Q: The target is protein ApaG from Anaeromyxobacter dehalogenans.

Target sequence: MSTAVTEGIEVTVRSTFRPERSEPGRFLFSYSVRVVNQGEAPAQLVSRHWIIVDANGEREEVVGDGVVGQQPHLEPGEHFEYTSFCVLKTPHGSMRGTYRMVRDDGQAFDATIAPFPLVVPGSLN

Starting minibinder: QTEYERLEKRLRELIDGIKSGEPTKEKINEAIYVANSSRKLMEKFAFEIIDILLKSGMYKFFM

The two are predicted to dock like this:
């Protein structure tokens, strides 16, 4: 689990290992994201930037428009939730990144996605 | 007939349609959108959605 607040935008992420499809070198995780506009002005999530690091130190980046095919516009107090997936070649790693947020007047900022672990239970023994 | 059962049927039809035809970003987006409508749906269909993403080569596009 991780949480961060940037310019009134709270981003909370929880991850879960999905053991139902176990193969050597392919570990499936789901992650559920909650984005809350705790601020006093609206904001729209327009793009995402993920940084994924595995146990070998290998780094991947994902940049794309919106999340799950959407660019949610959040009024003060509103939230948006979604679940997506990450596949690692190692039984542990981490994700972090940013969401590009845009205010109604066109000003933009990057809301922080604080680092969270992806761990197969028992894999750190 | 519950809302969950209606969405479950719709998601099954979307997934089966993607498997039988040409996968497109638009069709996969629709399936992911419906699956995100409830935690129970996502839990039930997660592996089929991931299989589609990996086989289509579109996995990173939808992360």
């Amino acid at each position: 689990m991780s949480t961060a607040v940037t310019e009134g935008i709270e981003v909370t992420v929880r991850s879960t290992f999905r053991p139902e499809r176990s193969e050597p070198g392919r570990f499936l995780f789901s992650y559920s994201v909650r984005v809350v506009n705790q601020g006093e002005a609206p904001a729209q999530l327009v793009s995402r930037h993920w940084i994924i690091v595995d146990a070998n130190g290998e780094r991947e980046e994902v940049v794309g428009d919106g999340v799950v095919g959407q660019q949610p516009h959040l009024e003060p107090g509103e939230h948006f939730e979604y679940t997506s997936f990450c596949v690692l070649k190692t039984p542990h790693g981490s994700m972090r990144g940013t969401y590009r947020m845009v205010r109604d007047d066109g000003q933009a900022f990057d809301a922080t996605i604080a680092p969270f672990p992806l761990v197969v239970p028992g894999s750190l023994n | 007939q519950t809302e969950y059962e209606r969405l479950e049927k719709r998601l099954r039809e979307l997934i089966d349609g993607i498997k039988s035809g040409e996968p497109t970003k638009e069709k996969i987006n629709e399936a992911i959108y419906v699956a995100n409508s409830s935690r129970k749906l996502m839990e039930k269909f997660a592996f089929e959605i991931i299989d589609i993403l990996l086989k289509s080569g579109m996995y990173k596009f939808f992360m």

A: All structures and binding effects here are computed predictions, not measurements.

Q: Does p.Tyr59Ile improve, impair or maintain binding?

A: It likely maintains it. In helix 4, isoleucine keeps tyrosine's contact with target Val87 but loses the hydrogen bond to that residue's backbone and the contact with target Cys86. The starting design remains the baseline.

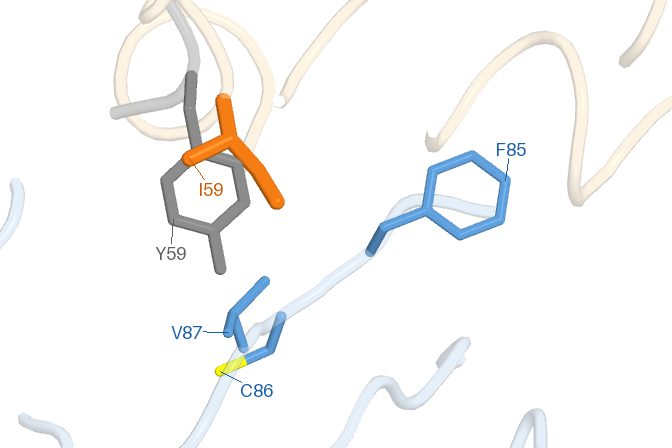
The p.Tyr59Ile change, old side chain gray and new orange, with target Phe85, Cys86 and Val87 in blue. The close-ups each come from a single predicted structure, whose polar contacts are dashed; some don't hold up in repeat predictions, and the text doesn't count them.

Q: Would p.Met42Ser + p.Phe47Arg hurt the binder's grip?

A: Yes, predicted binding falls sharply. In helix 3, Met42 lies against target Thr83 and Phe85, and Phe47 against target Arg18, Glu20, Arg21 and Leu28. The variant cannot be placed reliably, perhaps because both nonpolar surfaces are gone.

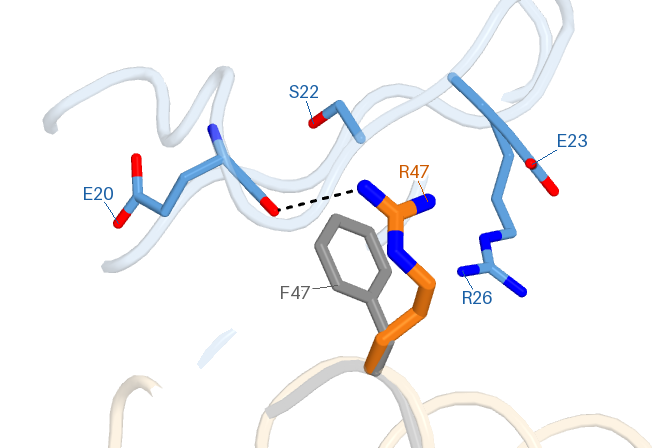
The p.Phe47Arg change, old binder overlaid on the new pose, with target Glu20, Ser22, Glu23 and Arg26.

Q: Does p.Ile50Val + p.Phe62Glu strengthen the hold?

A: No, modelled binding stays roughly level. Valine in helix 3 still meets target Leu28 and Phe85, and position 62 in helix 4 keeps its backbone hydrogen bond to target Ser84. Binder Asp51 loses its salt bridge to target Arg21 without evident cost.

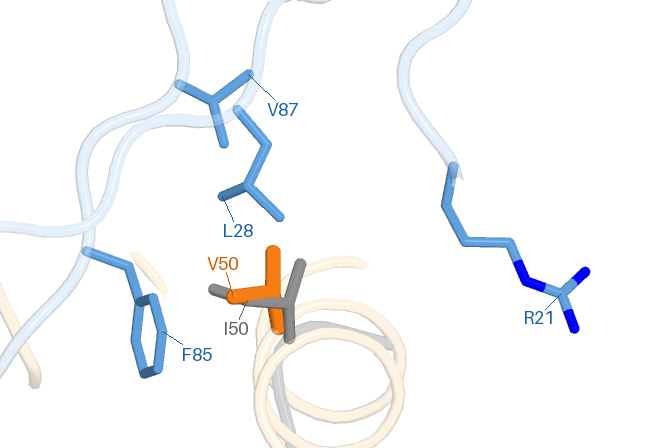
The p.Ile50Val change with target Arg21, Leu28, Phe85 and Val87.

Q: What is expected of p.Tyr33Ser + p.Ala46Gln relative to the baseline?

A: Likely a large improvement, making this the new baseline. Serine in helix 2 gives up most of tyrosine's contact with target Gln70. Position 46 in helix 3 trades contact with target Phe85 for a hydrogen bond to target Arg18, which alanine's methyl group cannot make. Binder Arg39 also gains a salt bridge to target Glu81. Neither change can take sole credit.

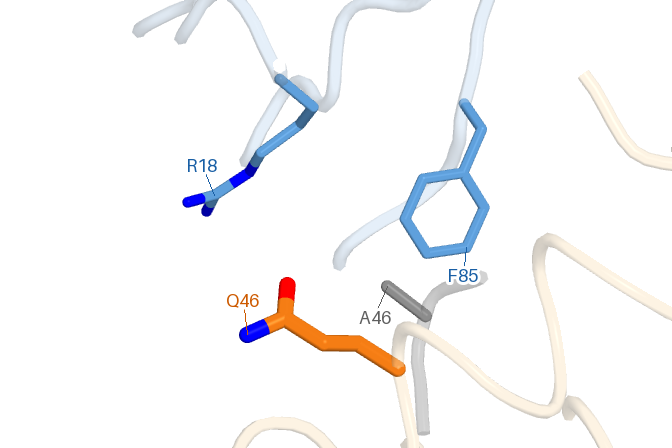
The p.Ala46Gln change with target Arg18 and Phe85.

Q: Suppose p.Phe47Gly + p.Tyr59Ile is introduced. What happens?

A: Binding likely improves, and both changes carry forward. Glycine replaces the ring's contacts with target Glu20 and Arg21 with a backbone hydrogen bond to that arginine. Ile59 touches target Phe85 as well as Val87, and binder Gln46 also reaches that phenylalanine.

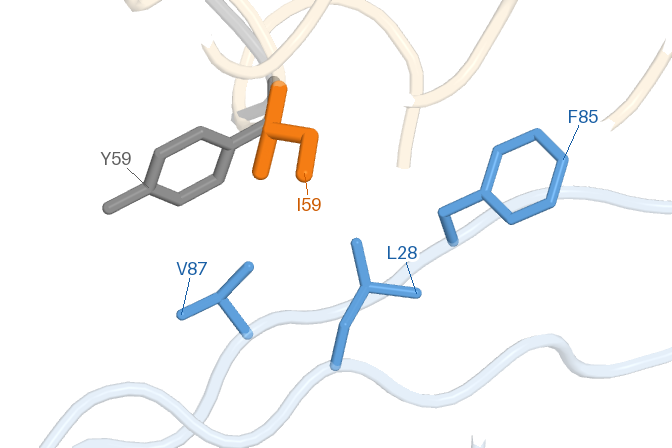
The p.Tyr59Ile change with target Leu28, Phe85 and Val87.

Q: Would you keep or drop p.Arg39Lys + p.Met42Phe?

A: Drop it; predicted binding suffers badly. In helix 3, lysine preserves the salt bridge to target Glu81, and Phe42 touches target Phe85 besides Thr83. But binder Gln46 loses target Arg18 and Phe85, and binder Ile59 loses target Val87. The rigid ring may displace its neighbors.

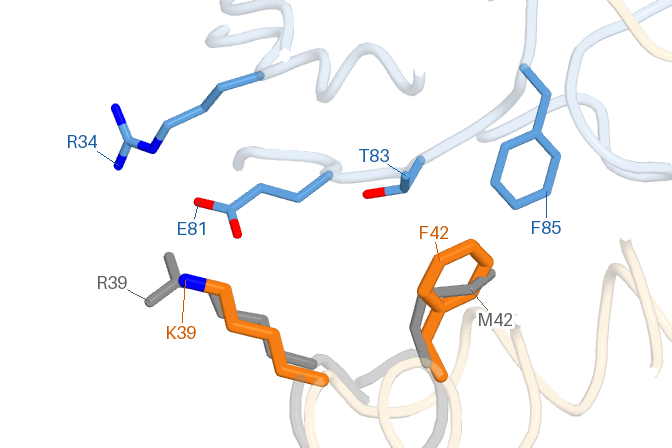
The p.Arg39Lys + p.Met42Phe changes with target Arg34, Glu81, Thr83 and Phe85.

Q: Does p.Phe62Glu alone improve, impair or maintain binding?

A: It likely impairs it greatly. Glutamate keeps the backbone bond to target Ser84 and adds a salt bridge to target Arg48, yet contacts shift elsewhere: binder Ile32 leaves target Val68, and binder Gly47 loses target Arg21. The same change is tolerated alongside p.Ile50Val in the starting design, so its cost seems to depend on context.

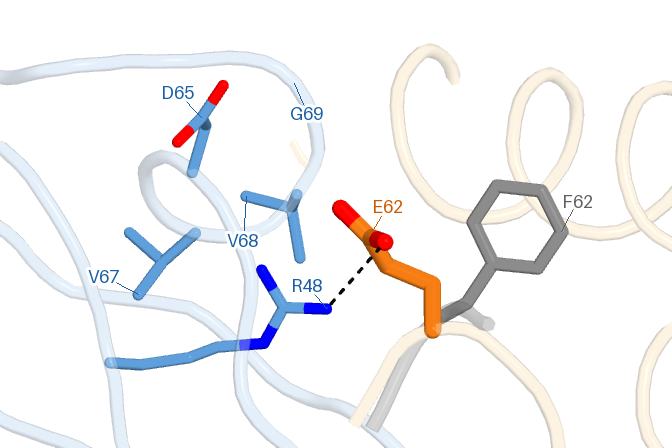
The p.Phe62Glu change with target Arg48, Asp65, Val67, Val68 and Gly69.

Q: Would p.Met63Leu hurt the grip?

A: No, it is expected to hold steady. At the binder's tail, leucine retains the backbone bond to target Arg48 and contacts with target Val62 and Cys86, though it misses target Ile52. The baseline keeps methionine.

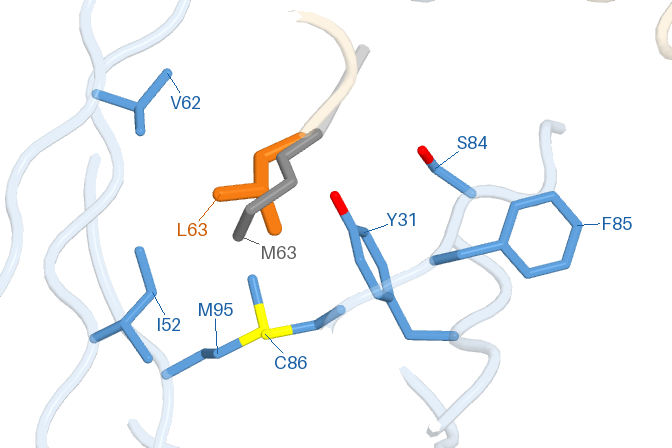
The p.Met63Leu change with target Ile52, Val62, Cys86 and neighbors.

Q: Does p.Gly47Asp + p.Met63Gln strengthen the hold?

A: No, predicted binding hardly moves. Aspartate rests against target Arg21 in place of glycine's backbone bond. Glutamine loses target Ile52 and Val62 but hydrogen-bonds to the backbone of target Val87, possibly compensating.

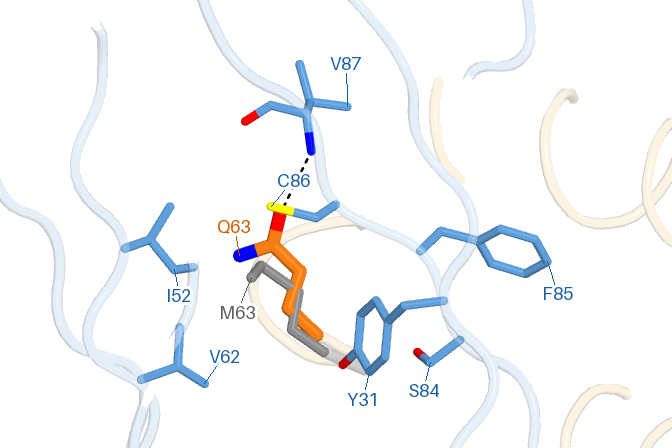
The p.Met63Gln change with target Ile52, Val62, Cys86, Val87 and neighbors.

Q: How should p.Ile32Met + p.Met42Gln + p.Lys60Ile compare with the baseline?

A: Likely much worse, with no dependable bound arrangement. In the baseline, Ile32 in helix 2 meets target Val68, Met42 meets target Thr83, and Lys60 in helix 4 pairs with target Glu60. Added polarity at 42 or lost charge at 60 could matter, but the effects cannot be separated.

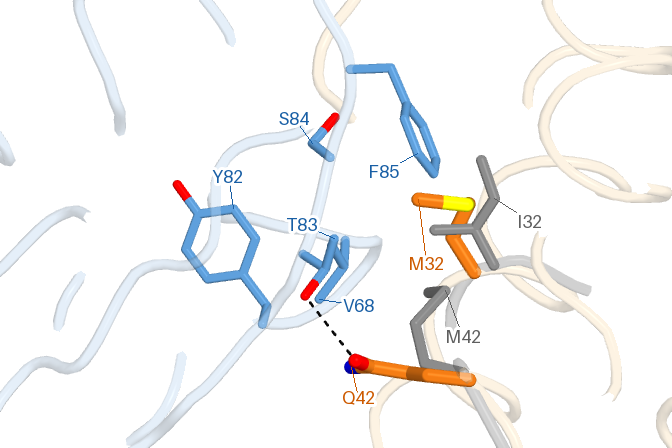
The p.Ile32Met + p.Met42Gln changes with target Val68 and Tyr82 through Phe85.

Q: Suppose p.Gly47Phe goes in. What happens?

A: Binding likely improves slightly, and the baseline takes phenylalanine back. Glycine's backbone bond gives way to a ring lying against target Arg18, Glu20 and Arg21, whose side chains offer nonpolar stretches. This suggests that p.Tyr59Ile drives the earlier paired gain, although it is neutral in the starting design.

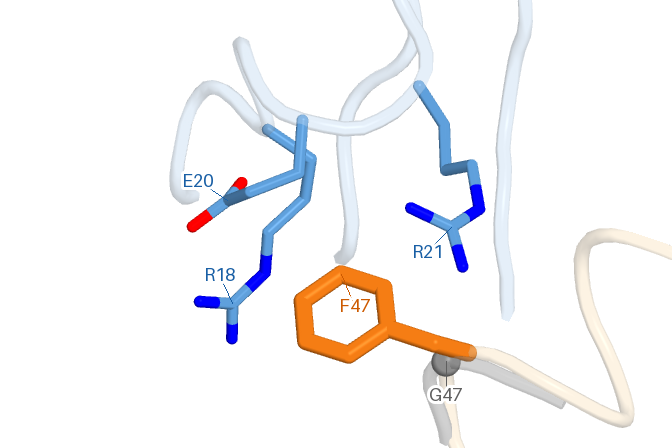
The p.Gly47Phe change with target Arg18, Glu20 and Arg21.

Q: Would you keep or drop p.Arg39Lys alone?

A: Either way; predicted binding is about the same, so arginine stays. Both positive side chains pair with target Glu81. Binder Gln46 loses its bond to target Arg18, which therefore seems dispensable. The result points to p.Met42Phe in the earlier paired loss, though that baseline differs at position 47.

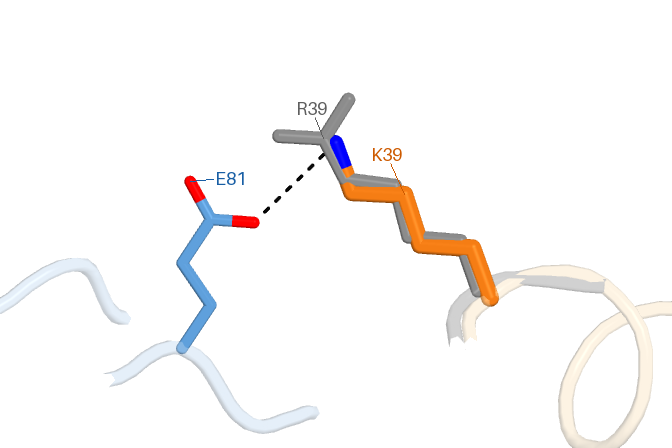
The p.Arg39Lys change with target Glu81.

Q: Does p.Asn29Lys + p.Asn36Met + p.Phe61Trp improve, impair or maintain binding?

A: It likely impairs it severely. Both helix 2 asparagines give up hydrogen bonds to the target backbone, Asn29 to Gly69 and Asn36 to Thr83. Met36 retains target Val68 but loses Tyr82, while Trp61 in helix 4 keeps the backbone bond to target Arg48. The missing amide groups are a plausible cause.

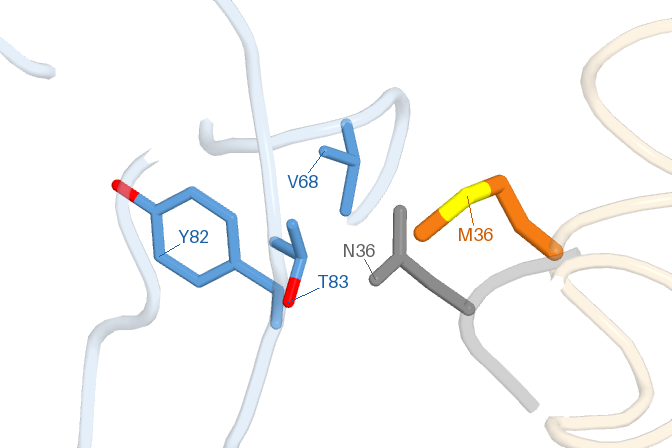
The p.Asn36Met change with target Val68, Tyr82 and Thr83.

Q: Would p.Asn36Phe hurt the grip?

A: Yes, modelled binding is far weaker, and the binder's placement becomes uncertain. Asparagine fits against target Val68 and Tyr82 while bonding to the backbone of Thr83. Phenylalanine, like methionine, is larger and cannot supply that bond, so the site probably needs something compact and polar.

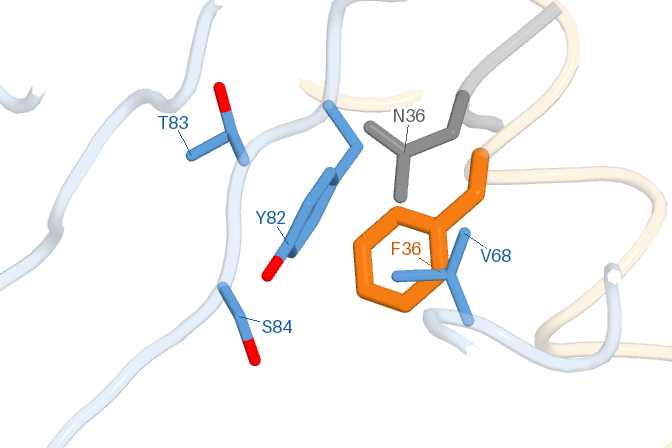
The p.Asn36Phe change with target Val68, Tyr82, Thr83 and Ser84.

Q: Does p.Phe47Lys + p.Ile49Trp strengthen the hold?

A: No, predicted binding drops steeply, leaving no trustworthy complex. Lysine, like arginine earlier, replaces the ring with a positive charge that target Arg18 and Arg21 may repel. Ile49 in helix 3 only grazes target Phe85, but tryptophan's bulk could also contribute.

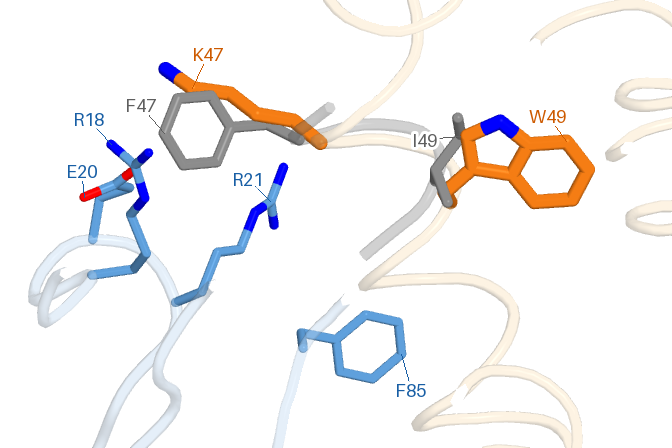
The p.Phe47Lys + p.Ile49Trp changes with target Arg18, Glu20, Arg21 and Phe85.

Q: What is expected of p.Gly17Ala + p.Ile32Phe?

A: Binding is likely comparable, so the baseline stands. Position 17 in helix 1 makes no lasting target contact either way. Phe32 extends from target Val68 to Ser84 and Phe85, but binder Ser33 and Lys60 lose polar links to target Gln70 and Glu60, perhaps offsetting that.

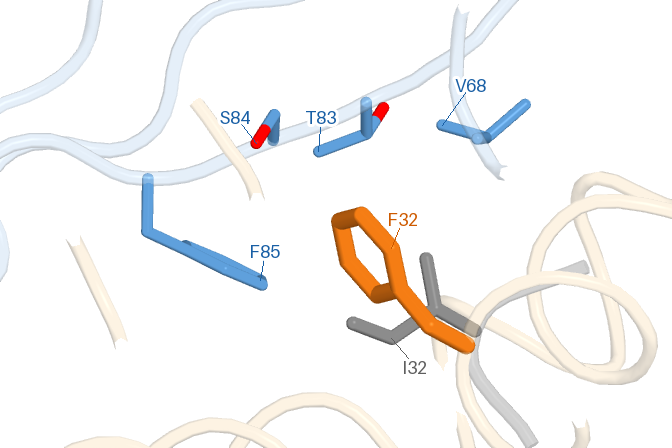
The p.Ile32Phe change with target Val68, Thr83, Ser84 and Phe85.

Q: Suppose p.Asn29Ala + p.Ile32Met + p.Ile49Leu is introduced. What happens?

A: Binding likely improves a little, and all three carry forward. Ala29 gives up the bond to target Gly69, and Leu49, like isoleucine, just brushes target Phe85. Flexible Met32 keeps target Val68 and adds Ser84 and Phe85, while binder Ser33 settles against target Gln70. The broader packing may help, but no change is isolated.

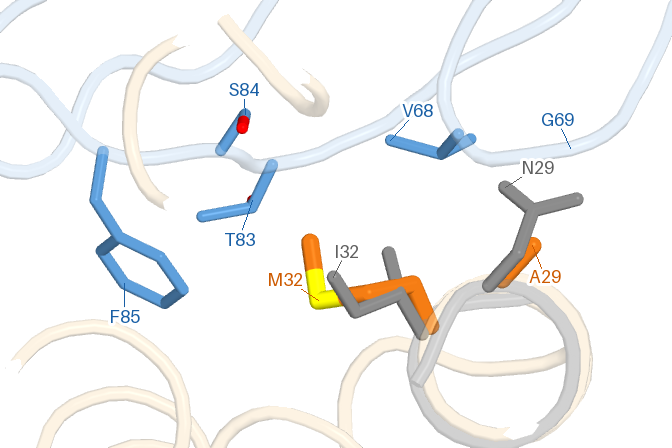
The p.Asn29Ala + p.Ile32Met changes with target Val68, Gly69 and Thr83 through Phe85.

Q: Which design ranks highest overall?

A: That variant, predicted to bind far better than the start. It carries p.Asn29Ala + p.Ile32Met + p.Tyr33Ser + p.Ala46Gln + p.Ile49Leu + p.Tyr59Ile.

Final sequence: QTEYERLEKRLRELIDGIKSGEPTKEKIAEAMSVANSSRKLMEKFQFELIDILLKSGMIKFFM

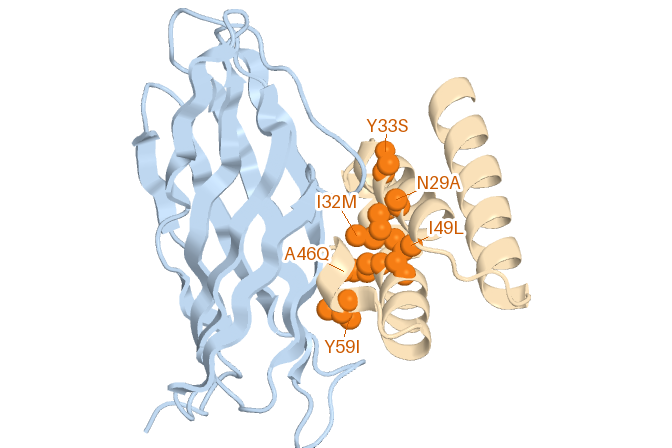
The final complex, target pale blue and binder pale orange, with side chains that differ from the start as orange spheres.

Q: What does this target want from a binder?

A: The predictions favor nonpolar side chains around target Phe85, supplied by binder Met32, Ile50, Leu53 and Ile59, with Met42 against target Thr83. They favor compact, polar Asn36 bonding to the target backbone, Ser33 together with Gln46, and a positive residue at 39 facing target Glu81. At 47, phenylalanine has a slight edge over glycine. Binder positions 61 to 63 attach through backbone hydrogen bonds to target Arg48 and Ser84, with some freedom of side chain at 63.

The clearest things to avoid are a bulky nonpolar residue at 36 and, in the improved background, glutamate at 62. The predictions also disfavor positive charge at 47 and replacing Met42, though that evidence comes only from combined changes.